Q: The target is a PEGA domain-containing protein from an unclassified Streptomyces, possibly just one domain of it: MASASGTIVISRVPEAAFMAMAFKVRIDGVVAGKVRISSTVEFPVTPGMHRLQVTIGFYASIPVTIDVQPGGRYELTTGTGAYLDSFFRPKRYLVVAG

The starting design is an 80-residue minibinder: QTEEEREEALEYIYIARFQFPVGMQYFSRLPNQGAEIERARAEYQRRLDEVIARGGTPDELKDRLLRVLRDLRRYGRAVQ

Here is the predicted structure of the unmutated complex.
Amino acid sequence: MASASGTIVISRVPEAAFMAMAFKVRIDGVVAGKVRISSTVEFPVTPGMHRLQVTIGFYASIPVTIDVQPGGRYELTTGTGAYLDSFFRPKRYLVVAG
Amino acid sequence: QTEEEREEALEYIYIARFQFPVGMQYFSRLPNQGAEIERARAEYQRRLDEVIARGGTPDELKDRLLRVLRDLRRYGRAVQ
Repeated sequence: MASASGTIVISRVPEAAFMAMAFKVRIDGVVAGKVRISSTVEFPVTPGMHRLQVTIGFYASIPVTIDVQPGGRYELTTGTGAYLDSFFRPKRYLVVAG
Repeated sequence: QTEEEREEALEYIYIARFQFPVGMQYFSRLPNQGAEIERARAEYQRRLDEVIARGGTPDELKDRLLRVLRDLRRYGRAVQ
């Protein structure tokens, strides 16, 4: 039985915020890698449910859940969101959208 | 300290140096409290400079920055 992995693709939008720092990409709570400004990274994952979140320091995105099909490709973008969230809602300041 | 811990500390220093001061510009848009807002901005900046200069473990940096954030939320209450 060949393991037919899927692929999660994260593209970080160009913006000024955190230009010099990479976001940590967390899959199922584990840092799988990092994504820098204006860059795209790919993560092979097993089929099934996966939780995806990006973080830097105490800033985070709301986790998104993806039901990965064998061979599936899931393209998402990331960046910072609403300016005031960096003060009042740091755990949603970063954004992941598909 | 591990490389992961050093990297996390640098993330918090980056937040203190670059992210929090940008956020403080928000207070310049509030209806006028002039000198009070400027004193708050100066005190906030002094605390951020101290976090940067003092350094520490990631948990120590996080805790100090979260205290600064808590106090900033008190000043920004009128925004919400």

Where do they meet?

A: Binder helices 1 and 3 face a largely hydrophobic target surface, including loop residues F18, M21, I56, G57, F58 and Y59 and helical residues Y83, L84, F87 and F88. All structures and binding outcomes here are computed, not measured. Each candidate is compared with the parent sequence, the best design so far.

Q: The first candidate has M24L and Q80W, or M24->L and Q80->W. Binder M24 grazes target F87, and Q80 has no steady contact. Is that bad news for binding?

A: Yes, predicted binding suffers badly. No reliable pose emerges, so contacts cannot explain the loss.

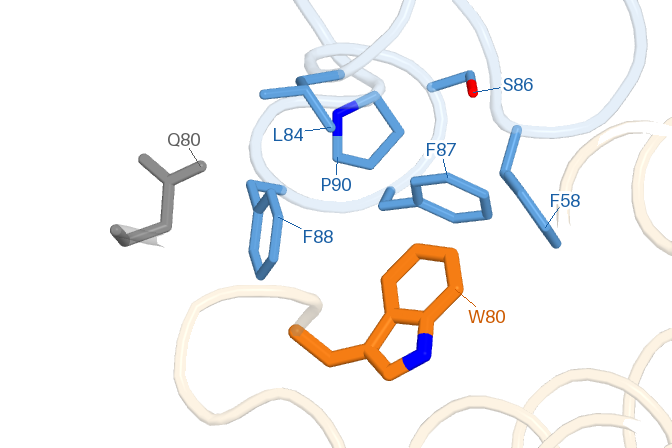
Q80->W overlaid on the earlier pose near target F58, F87 and F88, with the old side chain gray, the new one orange and target residues blue. Here and below, any dashes link polar atoms that lie close in one sampled model; only those that persist from model to model count as bonds in the text.

Q: Q33->K and I37->V change a binder loop and helix 2, where neither residue steadily touches the target. Is binding preserved?

A: Preserved and improved, in the prediction, so both mutations are kept. Neither new residue makes steady contact, so any effect is presumably indirect.

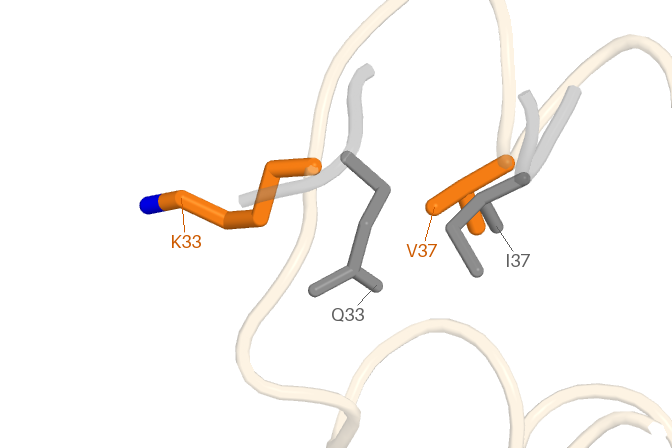
Q33->K and I37->V, with no target residue close enough to draw.

Q: Binder E7 forms a salt bridge with target K34, while Q19 rests on target F18, Y59 and Y93, hydrogen-bonding to Y93. What is the effect of E7->K with Q19->R?

A: Negative, and strongly so, with no dependable pose predicted. Lysine might repel target K34, or arginine might fit poorly among the rings.

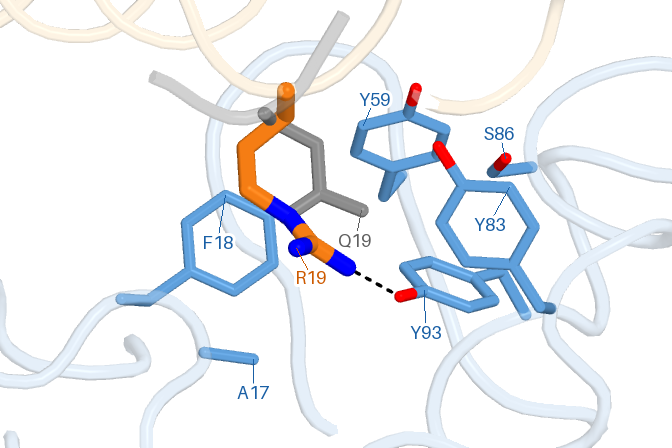
Q19->R near target F18, Y59 and Y93.

Q: Binder Y14 lies against target F18 and M21, L66 touches target F58, and R74 has no steady partner. Are Y14->I, L66->E and R74->A bad news?

A: No, good news: predicted binding rises, and all three join the parent sequence. I14 only brushes target M21, and E66 still touches F58. Binder I15 trades target F18 for M21 and I56, Q19 gains a hydrogen bond to the target S86 backbone, and L69 loses F87. Helix 1 may settle better, though no single mutation can be credited.

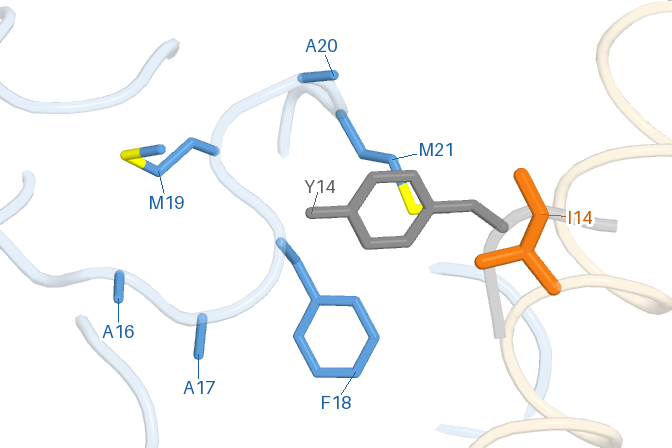
Y14->I beside target F18 and M21.

Q: Binder Q19 now touches target Y59, S86 and F87, F27 meets F87 and F88, and K62 meets F58. Does binding survive Q19->V, F27->S and K62->M?

A: No, the modelled drop is large. V19 just grazes target Y59, while S27 and M62 make no steady contact. Losing both a hydrogen bond and aromatic packing probably hurts.

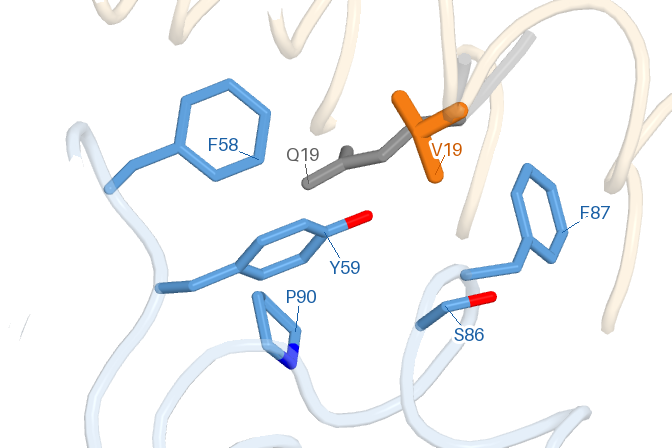
Q19->V near target Y59, S86 and F87.

Q: Binder Y26 covers target L84 and F88. R73 lies along target F87 and F88 and hydrogen-bonds to the F87 backbone. What do Y26->D and R73->G do?

A: Negative: predicted binding falls sharply, and the pose shifts. D26 hydrogen-bonds to target Y83, but G73 has no steady contact. One new bond probably cannot replace two large side chains covering a hydrophobic patch.

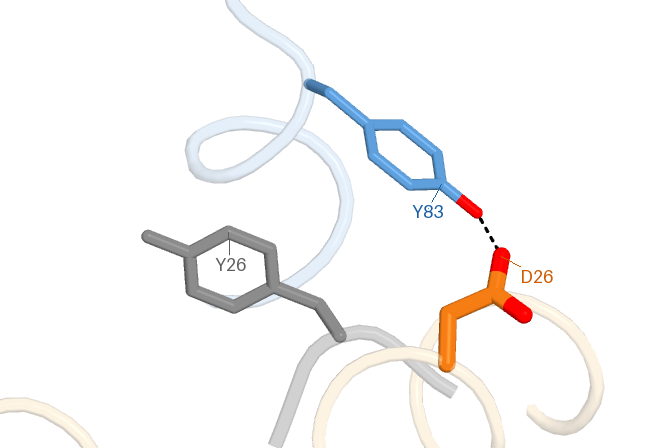
Y26->D beside target Y83, with the old binder overlaid on the new pose.

Q: Binder E11 touches target M21 and I56, A16 skims F58, and Q19 bonds to the S86 backbone. Do E11->A, A16->I and Q19->R spell trouble?

A: Yes, computed binding suffers greatly, and the pose is uncertain. Larger residues at 16 and 19 may crowd the interface while alanine removes packing. Q19->R recurs here, but again not alone.

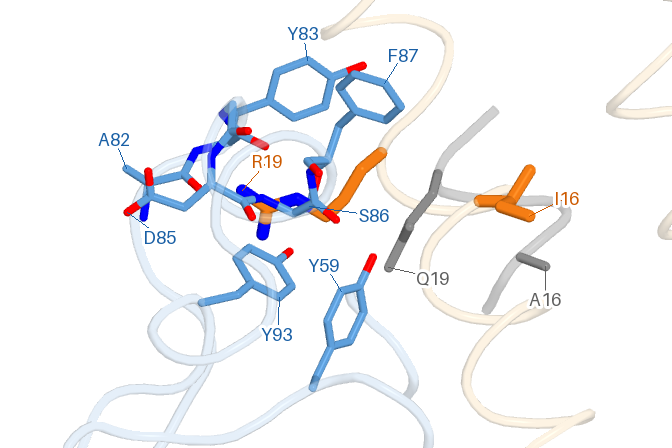
Q19->R and A16->I overlaid on the earlier pose near target Y59, S86 and F87.

Q: Binder F18 nestles against the target's own F18 and S86, A16 skims target F58, and R73 holds F87 and F88. Is binding preserved with A16->V, F18->I and R73->L?

A: No, it is predicted to be much reduced, with no trustworthy pose. Hydrophobicity alone seems insufficient: isoleucine lacks the flat ring, and leucine cannot make arginine's hydrogen bond.

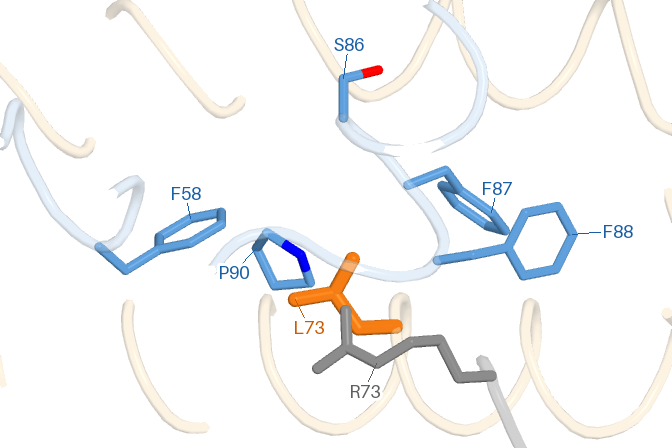
R73->L near target F87, F88 and P90.

Q: Binder Q45 and E50 sit in helix 2, without steady target contacts. A verdict on Q45->E with E50->A?

A: Neutral, by prediction, so the parent sequence stays. Both positions remain off the interface, which probably explains it.

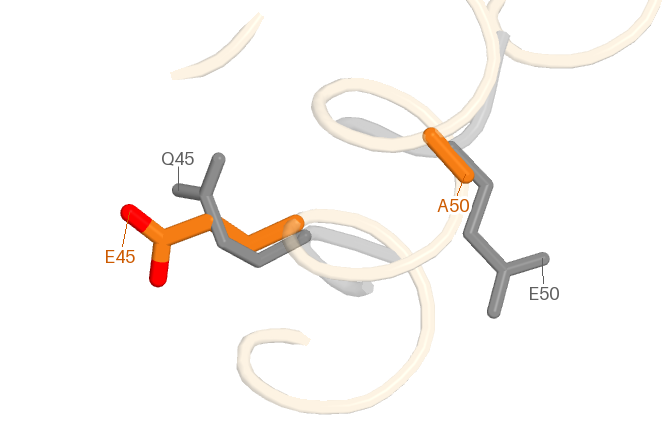
Q45->E and E50->A, with no target residue nearby.

Q: Binder I15 contacts target M21, I56, F58 and Y59, Y26 covers L84 and F88, and F27 meets F87 and F88. Are I15->Q, Y26->W and F27->W bad news?

A: No, it's neutral news in the prediction, and they are not kept. Both tryptophans retain the old partners, suggesting that other aromatics fit here. Q15 hydrogen-bonds to the backbone of target I56 and F58, perhaps offsetting lost hydrophobic contact.

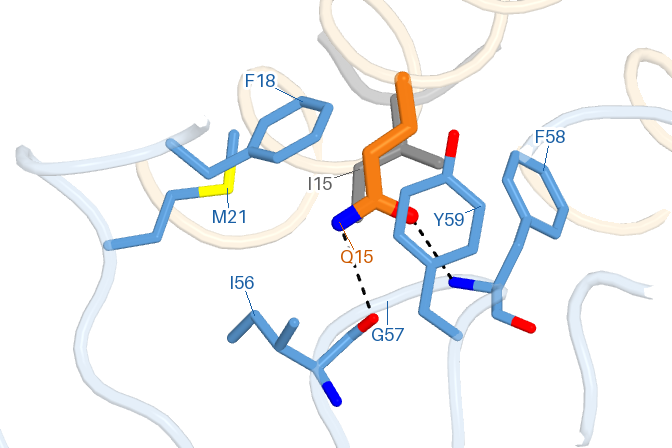
I15->Q near target I56, G57, F58 and Y59.

Q: Binder V22 sits against target Y83 and F87, Y26 against L84 and F88, and L72 against F87. Does binding hold up with V22->S, Y26->E and L72->I?

A: No, modelled binding is reduced, and the pose moves. I72 keeps target F87, but S22 and E26 meet only Y83, with S22 making a backbone hydrogen bond. Like aspartate, glutamate at 26 seems a poor cover for target L84 and F88.

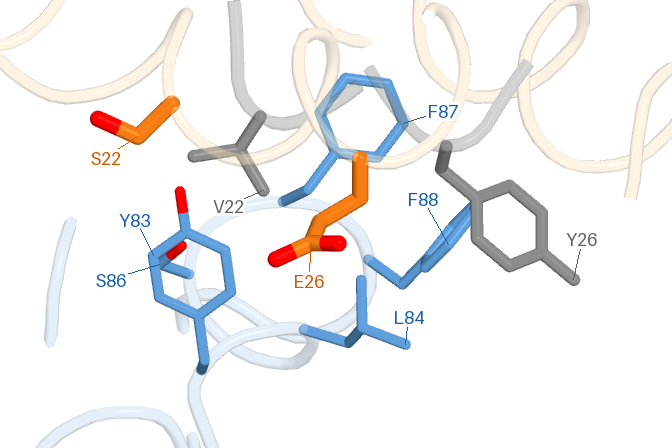
V22->S and Y26->E near target Y83, L84, F87 and F88.

Q: Binder Y12 lies over target G57 and F58, and L69 also touches F58. What is the effect of Y12->T with L69->E?

A: Negative. The predicted loss is large, and no convincing pose remains. Removing a ring and adding a charge probably spoils the hydrophobic seat for target F58.

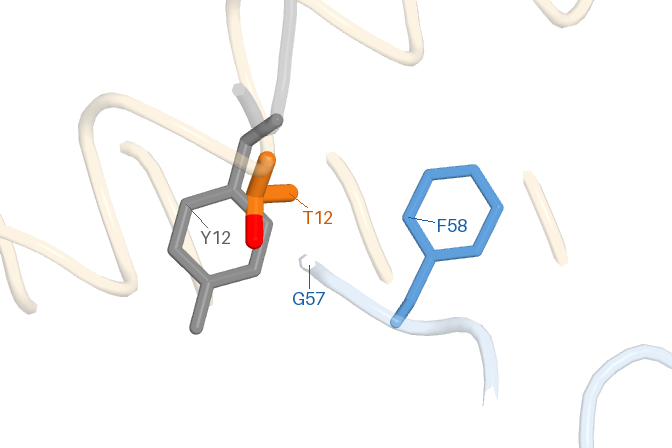
Y12->T beside target G57 and F58.

Q: Neither binder P21, in helix 1, nor R70, in helix 3, steadily touches the target. Are P21->R and R70->A bad news?

A: No, predicted binding rises, and both are carried forward. Neither gains a contact, and binder Q19 even loses target F87 and its bond to S86, so contacts don't explain the gain. Replacing proline may steady helix 1, and alanine also suits helices.

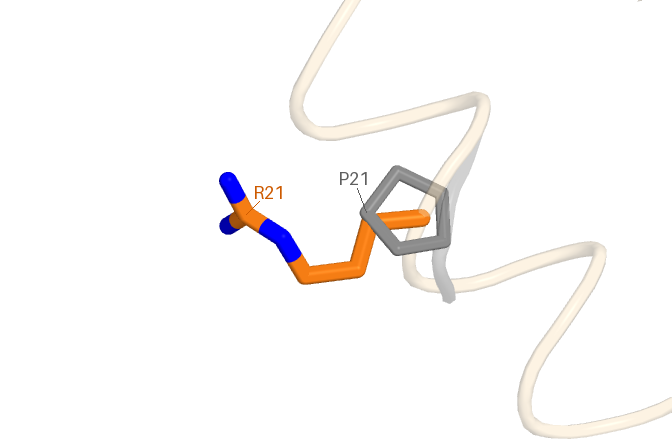
P21->R, with no target residue within drawing range.

Q: Binder A42, Q45 and A78 have no steady target partners. Is binding preserved with A42->V, Q45->E and A78->R?

A: Yes, essentially preserved in the prediction, and the parent sequence is unchanged. The replacements make no steady contact either.

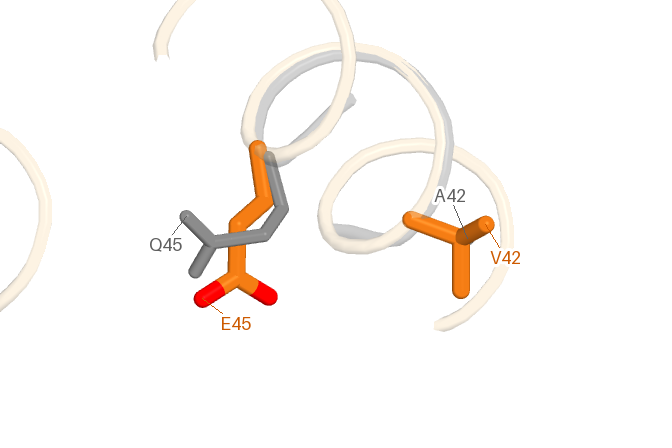
A42->V and Q45->E, with no target residue close by.

Q: Binder E8 brushes target K24, binder F18 contacts target F18, Y83 and S86, and L65 touches target F58. How do E8->K, F18->Y and L65->K fare?

A: Negative, with a steep computed decline. Neither lysine makes steady contact. Y18 keeps target F18 but swaps Y83 and S86 for Y59 and Y93, hydrogen-bonding to Y93. That move, lost packing on target F58, or repulsion from K24 could be responsible.

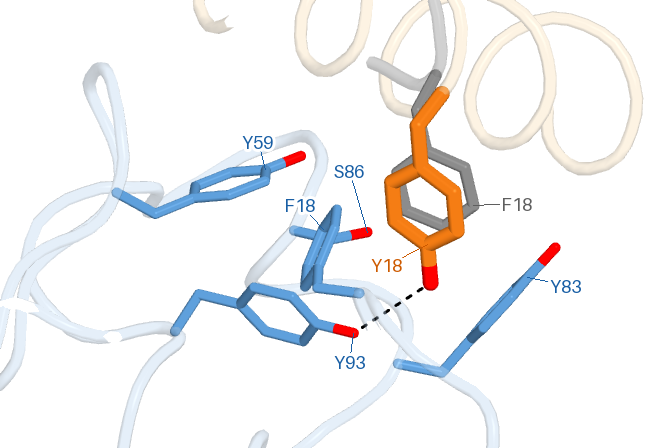
F18->Y among target F18, Y59, Y83, S86 and Y93.

Q: Binder A16 skims target F58, while R73 touches target F87 and P90 and bonds to the F87 backbone. Do A16->Y and R73->T hurt?

A: Yes, predicted binding suffers heavily. Y16 reaches target F58, but binder K62 loses it, and T73 only grazes F87 and F88. Threonine is probably too short to replace arginine, and tyrosine may crowd its neighbors.

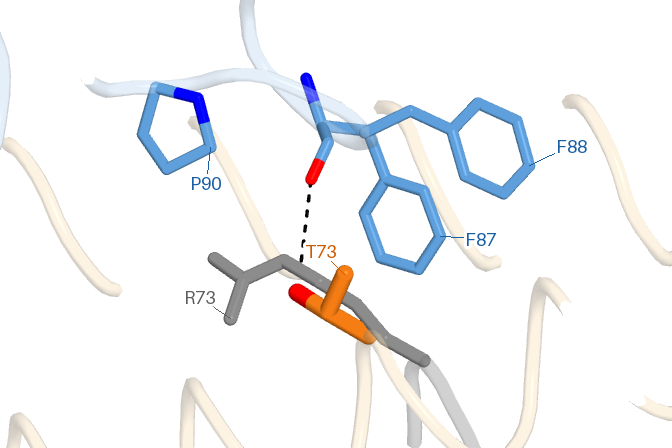
R73->T near target F87, F88 and P90.

Q: Which design comes out best?

A: The one carrying Y14->I, P21->R, Q33->K, I37->V, L66->E, R70->A and R74->A. It is predicted to bind far better than the start, with a confidently modelled interface: QTEEEREEALEYIIIARFQFRVGMQYFSRLPNKGAEVERARAEYQRRLDEVIARGGTPDELKDRLERVLADLRAYGRAVQ

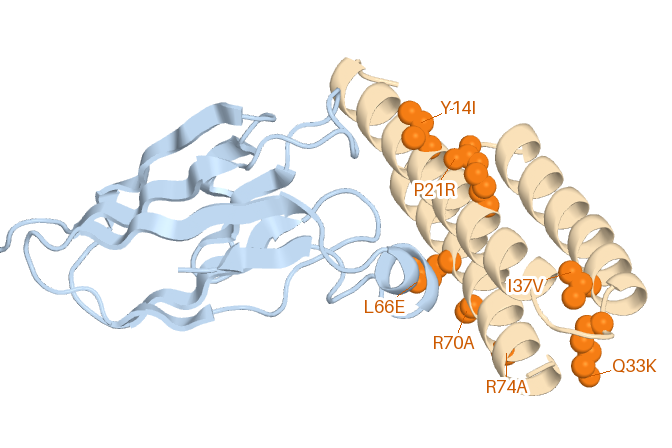
The final complex, target pale blue and binder pale orange, with side chains that differ from the start as orange spheres.

Q: What does this target want from a binder?

A: The predictions favor covering its exposed hydrophobic residues. Binder Y12, L65 and the carbon chains of K62 and E66 surround target F58, while E11, I14 and I15 meet target M21. Binder V22, L72 and aromatics at 26 and 27 cover the target helix from Y83 to F88. The predictions also favor phenylalanine at binder position 18, glutamine at 19, and arginine at 73, which both packs and reaches the target F87 backbone. Away from the interface, they favor the version without proline at 21.

They disfavor acids at binder position 26, new charges at 65 or 69, larger residues at 16, and shorter ones at 73. Because mutations always come in groups, each of these preferences is an inference.